Antibody Fv variants against a pyridoxamine 5'-phosphate oxidase N-terminal domain-containing protein

The binder covered a mostly helix-and-loop surface of a bacterial pyridoxamine 5'-phosphate oxidase N-terminal domain-containing protein, along with parts of nearby strands. Acidic side chains lay there alongside leucines and aromatic rings.

Target sequence: MSDLKHRIYAMGKELQLMNVATVSPDNKPRVRYVAGKMDQELNLRFSTHLSSPKIGHLKANPVVSVTLGASHPGSPQWLQVEGRAEIMTSKEEREAFWFDALGAYFKGPDDPVYCIVLIRPTRIELGSIENPQPEVWQ

Starting Fv: VH: QVQLVQSGAEVKKPGASVKVSCKASGYIDKGDAFHWVRQAPGQGLEWMGRIAIINGNTKYAPRLQDRVTMTRDTSTSTVYMELSSLRSEDTAVYYCARSVVTKGAFPYWGQGTTVTVSS VL: DVVMTQSPLSLPVTLGQPASISCKSSQSVLVLYGKILFNWFQQRPGQSPRRLIYEASTRQSGVPDRFSGSGSGTDFTLKISRVEAEDVGVYYCMQDDLLISTFGQGTRLEIK

A model of the two together, with the target as the first chain:
Amino acid sequence: MSDLKHRIYAMGKELQLMNVATVSPDNKPRVRYVAGKMDQELNLRFSTHLSSPKIGHLKANPVVSVTLGASHPGSPQWLQVEGRAEIMTSKEEREAFWFDALGAYFKGPDDPVYCIVLIRPTRIELGSIENPQPEVWQ
Amino acid sequence: QVQLVQSGAEVKKPGASVKVSCKASGYIDKGDAFHWVRQAPGQGLEWMGRIAIINGNTKYAPRLQDRVTMTRDTSTSTVYMELSSLRSEDTAVYYCARSVVTKGAFPYWGQGTTVTVSS
Amino acid sequence: DVVMTQSPLSLPVTLGQPASISCKSSQSVLVLYGKILFNWFQQRPGQSPRRLIYEASTRQSGVPDRFSGSGSGTDFTLKISRVEAEDVGVYYCMQDDLLISTFGQGTRLEIK
Repeated sequence: MSDLKHRIYAMGKELQLMNVATVSPDNKPRVRYVAGKMDQELNLRFSTHLSSPKIGHLKANPVVSVTLGASHPGSPQWLQVEGRAEIMTSKEEREAFWFDALGAYFKGPDDPVYCIVLIRPTRIELGSIENPQPEVWQ
Repeated sequence: QVQLVQSGAEVKKPGASVKVSCKASGYIDKGDAFHWVRQAPGQGLEWMGRIAIINGNTKYAPRLQDRVTMTRDTSTSTVYMELSSLRSEDTAVYYCARSVVTKGAFPYWGQGTTVTVSS
Repeated sequence: DVVMTQSPLSLPVTLGQPASISCKSSQSVLVLYGKILFNWFQQRPGQSPRRLIYEASTRQSGVPDRFSGSGSGTDFTLKISRVEAEDVGVYYCMQDDLLISTFGQGTRLEIK
């Protein structure tokens, strides 16, 4: 695939903190940190608790905005993702995403409140300190 | 009653490889992970990497990533760490440590395996 | 990469007196779903390490109550209210950042 796609994947492939913005039922932006990563097709996944308010937001409005790829104020590059979310509760998705730090929060990959949110991007911007205009993948 | 029993001491020459095993007694939860930590003589602890039991996914310390491989055999409750292209600075005690679901990082450690690399 | 810096590196203590060990992280230690991913380990002479404290302040079962952990963000402390002879050893802090685990360089506690 394109050079841009490979560079975006390189920034998102490792598990990291991401900021995920959702729209609440009263049309307010809500954003929080989540732990997630990007696959080779540039889809994002993060884990969350099924009773979390963000799950209700996503069921009502699946449109999201996500930032990732920057870990500190001096980071030279970052990703801005627009996409649509799907809540995944299958055993296959939960097991494939599981990592041991989640054990501090969930009772294991079979914990009924553990779910995965899959985000399919519609637009990704690769921003940098070096260039005022982002590179756009669509 | 969880015990982690590691394979015995190894003496190797520079350029060789070593493979250390770590066998868990009792039940391993599929949500568990195994970590490897080494300690050079007189030095502190250095994290080498981890392997998740459920999916076999690994993460290695960047300094070791091109030389270390971790694998699992769920049928024997055993994990392995292999370090290639050995150097004298790889002389250390190698520990396996287990992260257990709901008990967090590293409540259980193996007895350690001494690996000596000498010319 | 996260760097964990312990102080002091050597801690001679009179039996029965308190001891305090500091660990500073180069970046804020990760909080995942309300849990601080920070731990303390003890290694007695000739033994494997054992966990003393997890989630910054939670004592491992079987660890005496004279051990306590505190801190958040970048600054963490392990305290021993009254040092006993069995406490001799090296103490390590450790953090996780989802990618790697990082140990401090260790603090050697000894009875003077």

Residues were numbered sequentially along each chain, not by an antibody scheme. All structures and changes in binding were computed predictions, and none was measured in the lab.

The first design, heavy-chain V101S with light-chain Y33F, was predicted to bind much more weakly than the start. The valine had rested against target K107 and G108, while the tyrosine had hydrogen-bonded to target S47 and touched Y105. Serine offers less nonpolar surface and phenylalanine lacks the hydroxyl, so either could have been responsible, but the variant could not be placed reliably on the target.

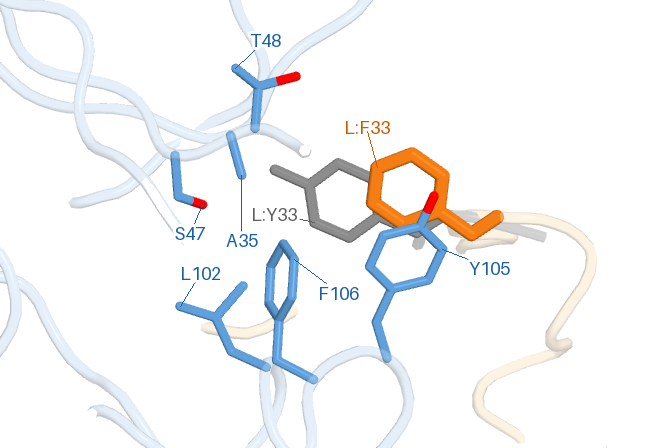
Light-chain Y33F is overlaid on the earlier pose near target S47, T48 and Y105, with the old side chain gray, the new one orange and target residues blue. Here and below, any dashes link polar atoms that lie close in one sampled model; the discussion ignores those that don't recur across predictions.

Heavy-chain I54V came out ahead in the prediction and became the running best. In CDR-H2, valine met the same target residues as isoleucine: E95, W98 and P109. The shorter branched side chain may have fitted more comfortably, though the contacts did not explain the gain.

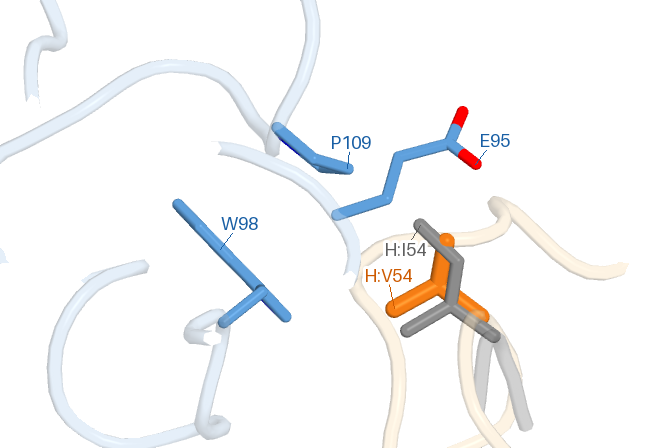
Heavy-chain I54V is shown beside target E95, W98 and P109.

Light-chain L32V was computed to be unfavorable and was not kept. This CDR-L1 residue traded target A101 for A104 and Y105 as the pose shifted. Light-chain L98 picked up target A101, but heavy-chain K59 lost its salt bridge to target E14, and heavy-chain S99 lost its hold on target D100. Those polar losses plausibly outweighed the new packing.

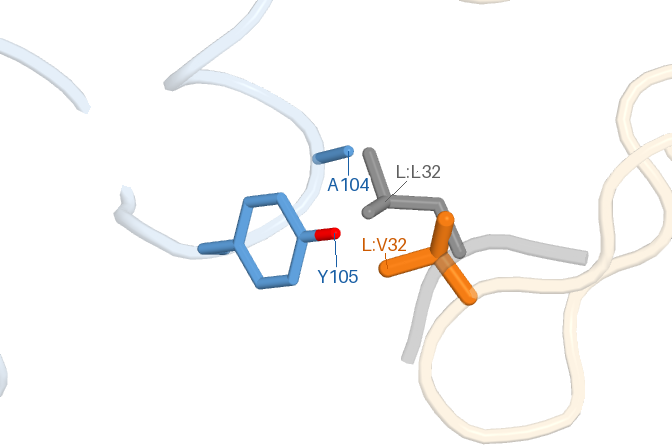
Light-chain L32V appears near target A104 and Y105, with the old binder laid onto the new pose.

Heavy-chain K30T/T102R left predicted binding about unchanged, so the running best stood. In CDR-H1, threonine gave up the lysine's salt bridges to target E95 and D110 and only grazed P109, but also removed a positive charge near target K91. In CDR-H3, arginine kept the backbone hydrogen bond to target G103 and the contact with K107. Light-chain Y33 also reached target F106, so gains and losses may have cancelled.

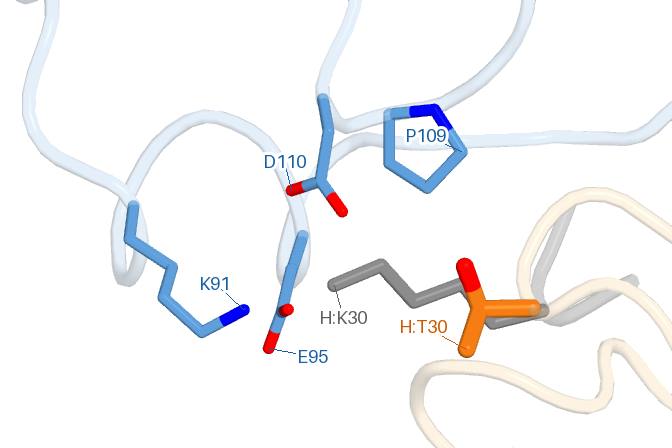
Heavy-chain K30T is shown among target K91, E95, P109 and D110.

Heavy-chain K30N/V101K fell far behind in the prediction and was dropped, with no dependable model of the complex. Asparagine could not replace the lysine's salt bridges, but the previous design had lost those at little net cost. Suspicion therefore fell on V101K, which would put a positive charge beside target K107.

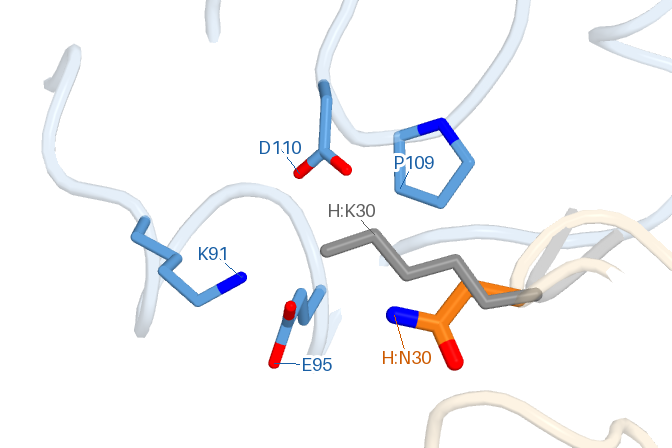
Heavy-chain K30N is drawn with target K91, E95, P109 and D110.

Heavy-chain V54K/V101D was far less likely to bind, by the model, and was set aside. One valine had lain against target E95, W98 and P109, the other against K107 and G108. No trustworthy pose emerged, but burying charges at these sites may have cost more than nearby opposite charges could repay.

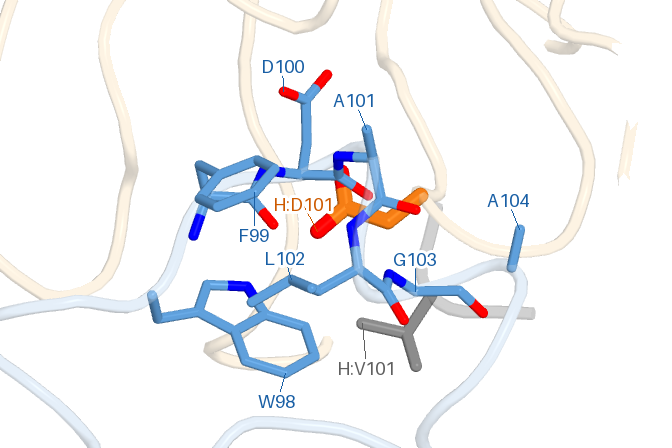
Heavy-chain V101D is laid onto the earlier pose beside target residues W98 through A104.

Heavy-chain A33G with light-chain D97Y was predicted to strengthen binding greatly, and both joined I54V in the running best. Alanine had pressed against target D100, whereas glycine only brushed it. In CDR-L3, an aspartate without a steady partner became a tyrosine just reaching target L17. Light-chain L98 gained packing with target L17 and light-chain L99 with target F99, while light-chain L32 left target A101. More room at D100 or one less negative charge facing an acidic surface could have helped, but neither substitution was tested alone.

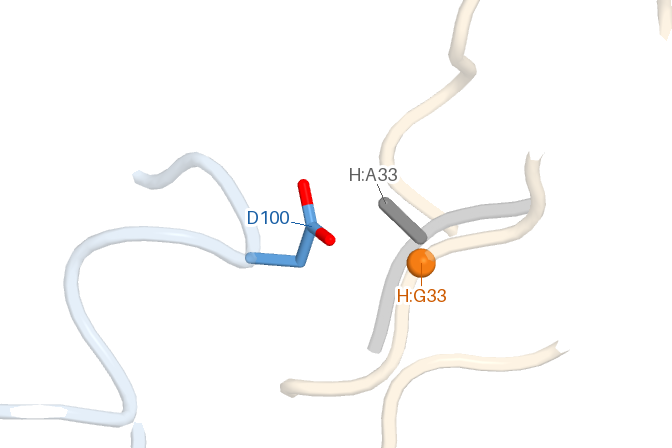
Heavy-chain A33G is shown next to target D100.

Light-chain L32Y/Y33W came out about level with the running best in the prediction and was not adopted. The old pair had hydrogen-bonded to target Y105 and the S47 backbone. The larger rings lost those bonds but stayed against Y105, with tyrosine adding target L17 and V34 and tryptophan adding T48. Broader packing apparently offset the missing bonds.

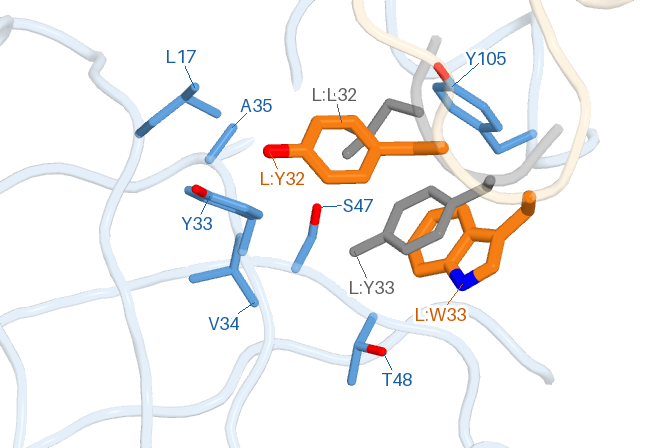
Light-chain L32Y/Y33W appears with target residues including L17, V34, S47, T48 and Y105.

Light-chain Q60T made no appreciable difference to computed binding and was left out. Neither side chain at this CDR-L2 position made lasting contact with the target.

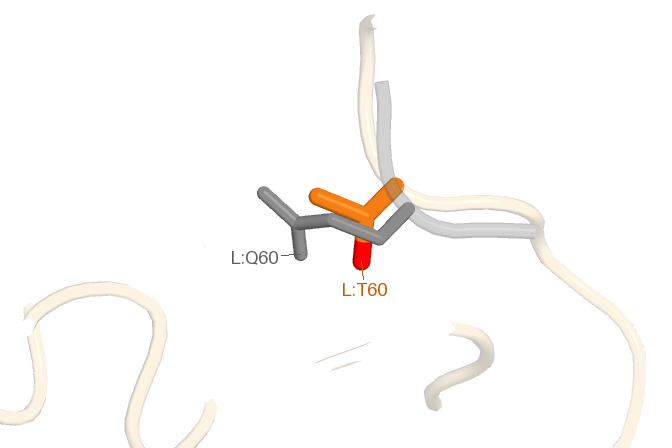
Light-chain Q60T is shown with no target residue close enough to draw.

Heavy-chain S99K with light-chain L99E was computed to be roughly neutral and was not carried forward. Lysine replaced serine's hydrogen bond to target D100 with a salt bridge, but heavy-chain R50 lost its own bridge there, suggesting a mere exchange of partners. The light-chain glutamate kept contact with target L15, lost F99 and sat near the like charge of E14. Elsewhere, heavy-chain V54 gained contact with target P109 and light-chain L98 lost target L17.

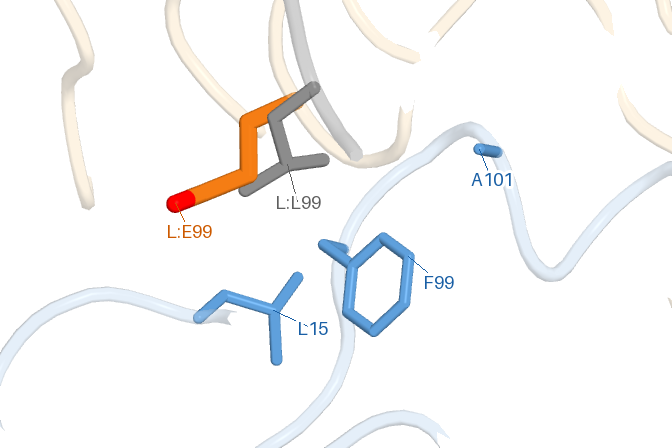
Light-chain L99E is drawn beside target L15, F99 and A101.

Heavy-chain G33L was predicted to weaken binding sharply and was discarded. Glycine had only skimmed target D100, and with leucine the model found no convincing pose. The bulky side chain probably crowded that aspartate and its polar partners.

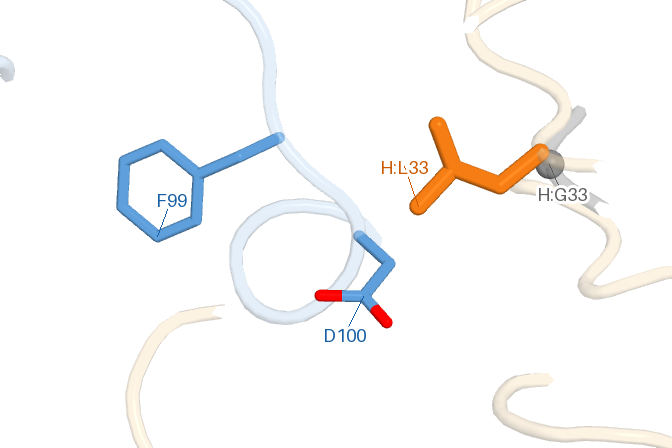
Heavy-chain G33L is shown by target F99 and D100.

Heavy-chain S99R came out behind in the prediction, leaving the running best in place. Arginine exchanged serine's hydrogen bond for a salt bridge to target D100 and also touched A101, while light-chain L98 again lost target L17. As with lysine, the bridge brought no net benefit, perhaps because D100 already had enough partners and a long side chain disturbed nearby packing.

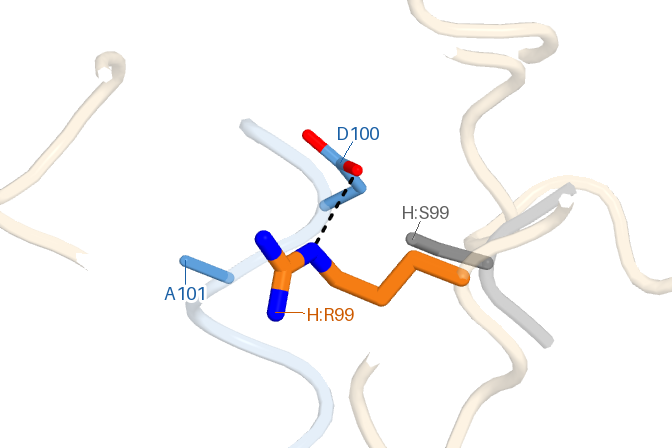
Heavy-chain S99R appears with target D100 and A101.

Light-chain L32W/L98N was computed to be strongly unfavorable and was not retained. L32 had contacted target Y105, and L98 had covered target Q16 and L17. Tryptophan may have been too large, or asparagine too polar for that patch, but the complex was too uncertain to tell.

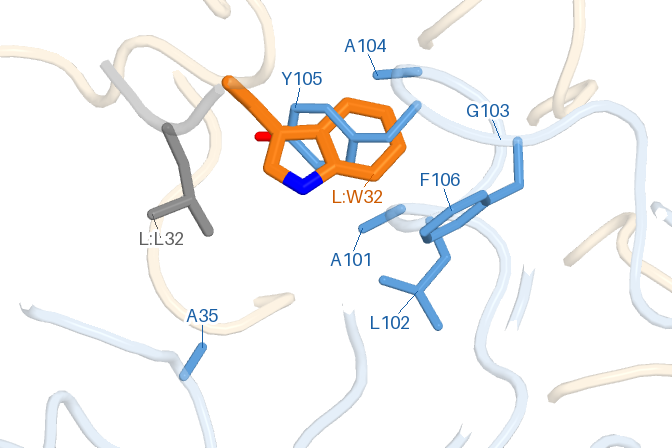
Light-chain L32W is laid onto the earlier pose near target A35 and A101 through F106.

With heavy-chain T102R and light-chain D96Q, the Fv was predicted to bind more tightly and became the running best. Threonine had contacted only target K107 in the previous running best; arginine kept that contact and made a backbone hydrogen bond to G103. Glutamine lightly touched target D100 and A101, where aspartate had no steady contact. Light-chain L32 moved from target Y105 to A101 and L102, light-chain Y33 gained a hydrogen bond to target S47, and light-chain L98 lost target L17. Removing a negative charge near D100 plausibly helped, although neither substitution was isolated.

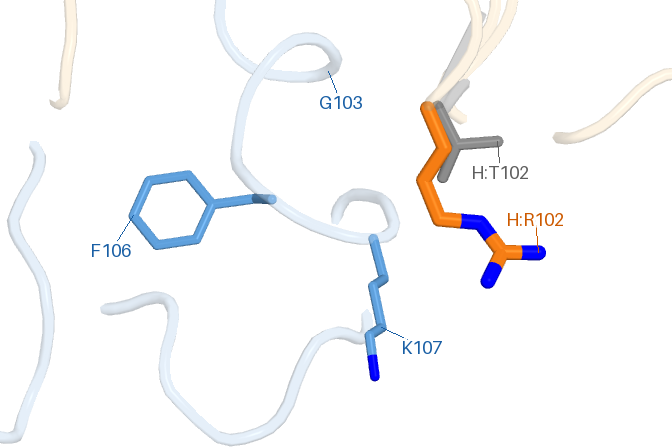
Heavy-chain T102R is shown with target G103, F106 and K107.

Heavy-chain G31P was less likely to bind, by the model, and was not kept. Proline lay against target W98, G108 and P109, but glycine's backbone hydrogen bond to W98 disappeared. Neighboring heavy-chain K30 also lost its salt bridge to target E95 and its contact with P109. Proline's rigid ring and missing amide hydrogen probably suited this loop poorly.

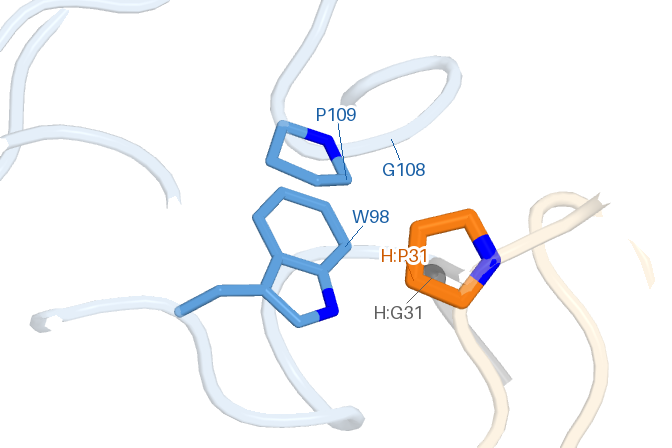
Heavy-chain G31P is drawn against target W98, G108 and P109.

The best design overall carried heavy-chain A33G/I54V/T102R and light-chain D96Q/D97Y. It was predicted to bind far more tightly than the start, with a confidently modelled interface.

Final Fv: VH: QVQLVQSGAEVKKPGASVKVSCKASGYIDKGDGFHWVRQAPGQGLEWMGRIAIVNGNTKYAPRLQDRVTMTRDTSTSTVYMELSSLRSEDTAVYYCARSVVRKGAFPYWGQGTTVTVSS VL: DVVMTQSPLSLPVTLGQPASISCKSSQSVLVLYGKILFNWFQQRPGQSPRRLIYEASTRQSGVPDRFSGSGSGTDFTLKISRVEAEDVGVYYCMQQYLLISTFGQGTRLEIK

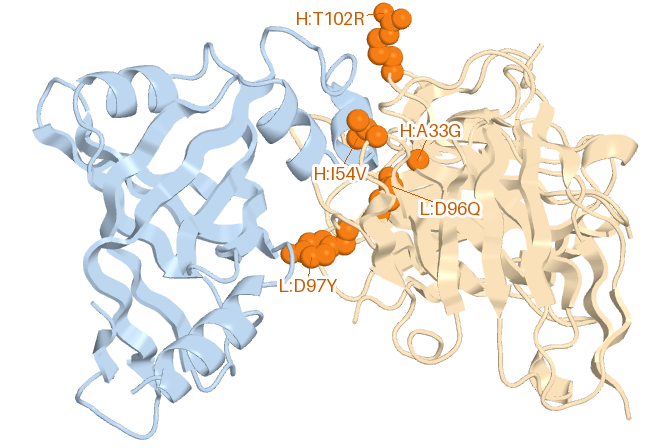
The whole final complex is shown with the target pale blue, the binder pale orange and side chains that differ from the start as orange spheres.

The predictions favored a polar, uncrowded setting for target D100: heavy-chain H35, R50 and S99 as partners, a tiny residue at heavy-chain 33 and neutral ones at light-chain 96 and 97. They also favored glycine at heavy-chain 31 for its backbone bond to target W98, and compact nonpolar valines at heavy-chain 54 and 101, although V101 was only ever replaced alongside another substitution. Heavy-chain R102 met target G103 and K107. Light-chain leucines 32, 98 and 99 covered the hydrophobic patch around target L15, F99 and L102, while light-chain Y33 supplied both a ring and hydrogen bonds near target S47.

The predictions argued against bulk at heavy-chain 33, proline at heavy-chain 31, arginine at heavy-chain 99 and a shorter side chain at light-chain 32. Less certainly, they disfavored polar or charged residues at heavy-chain 101 and light-chain 98.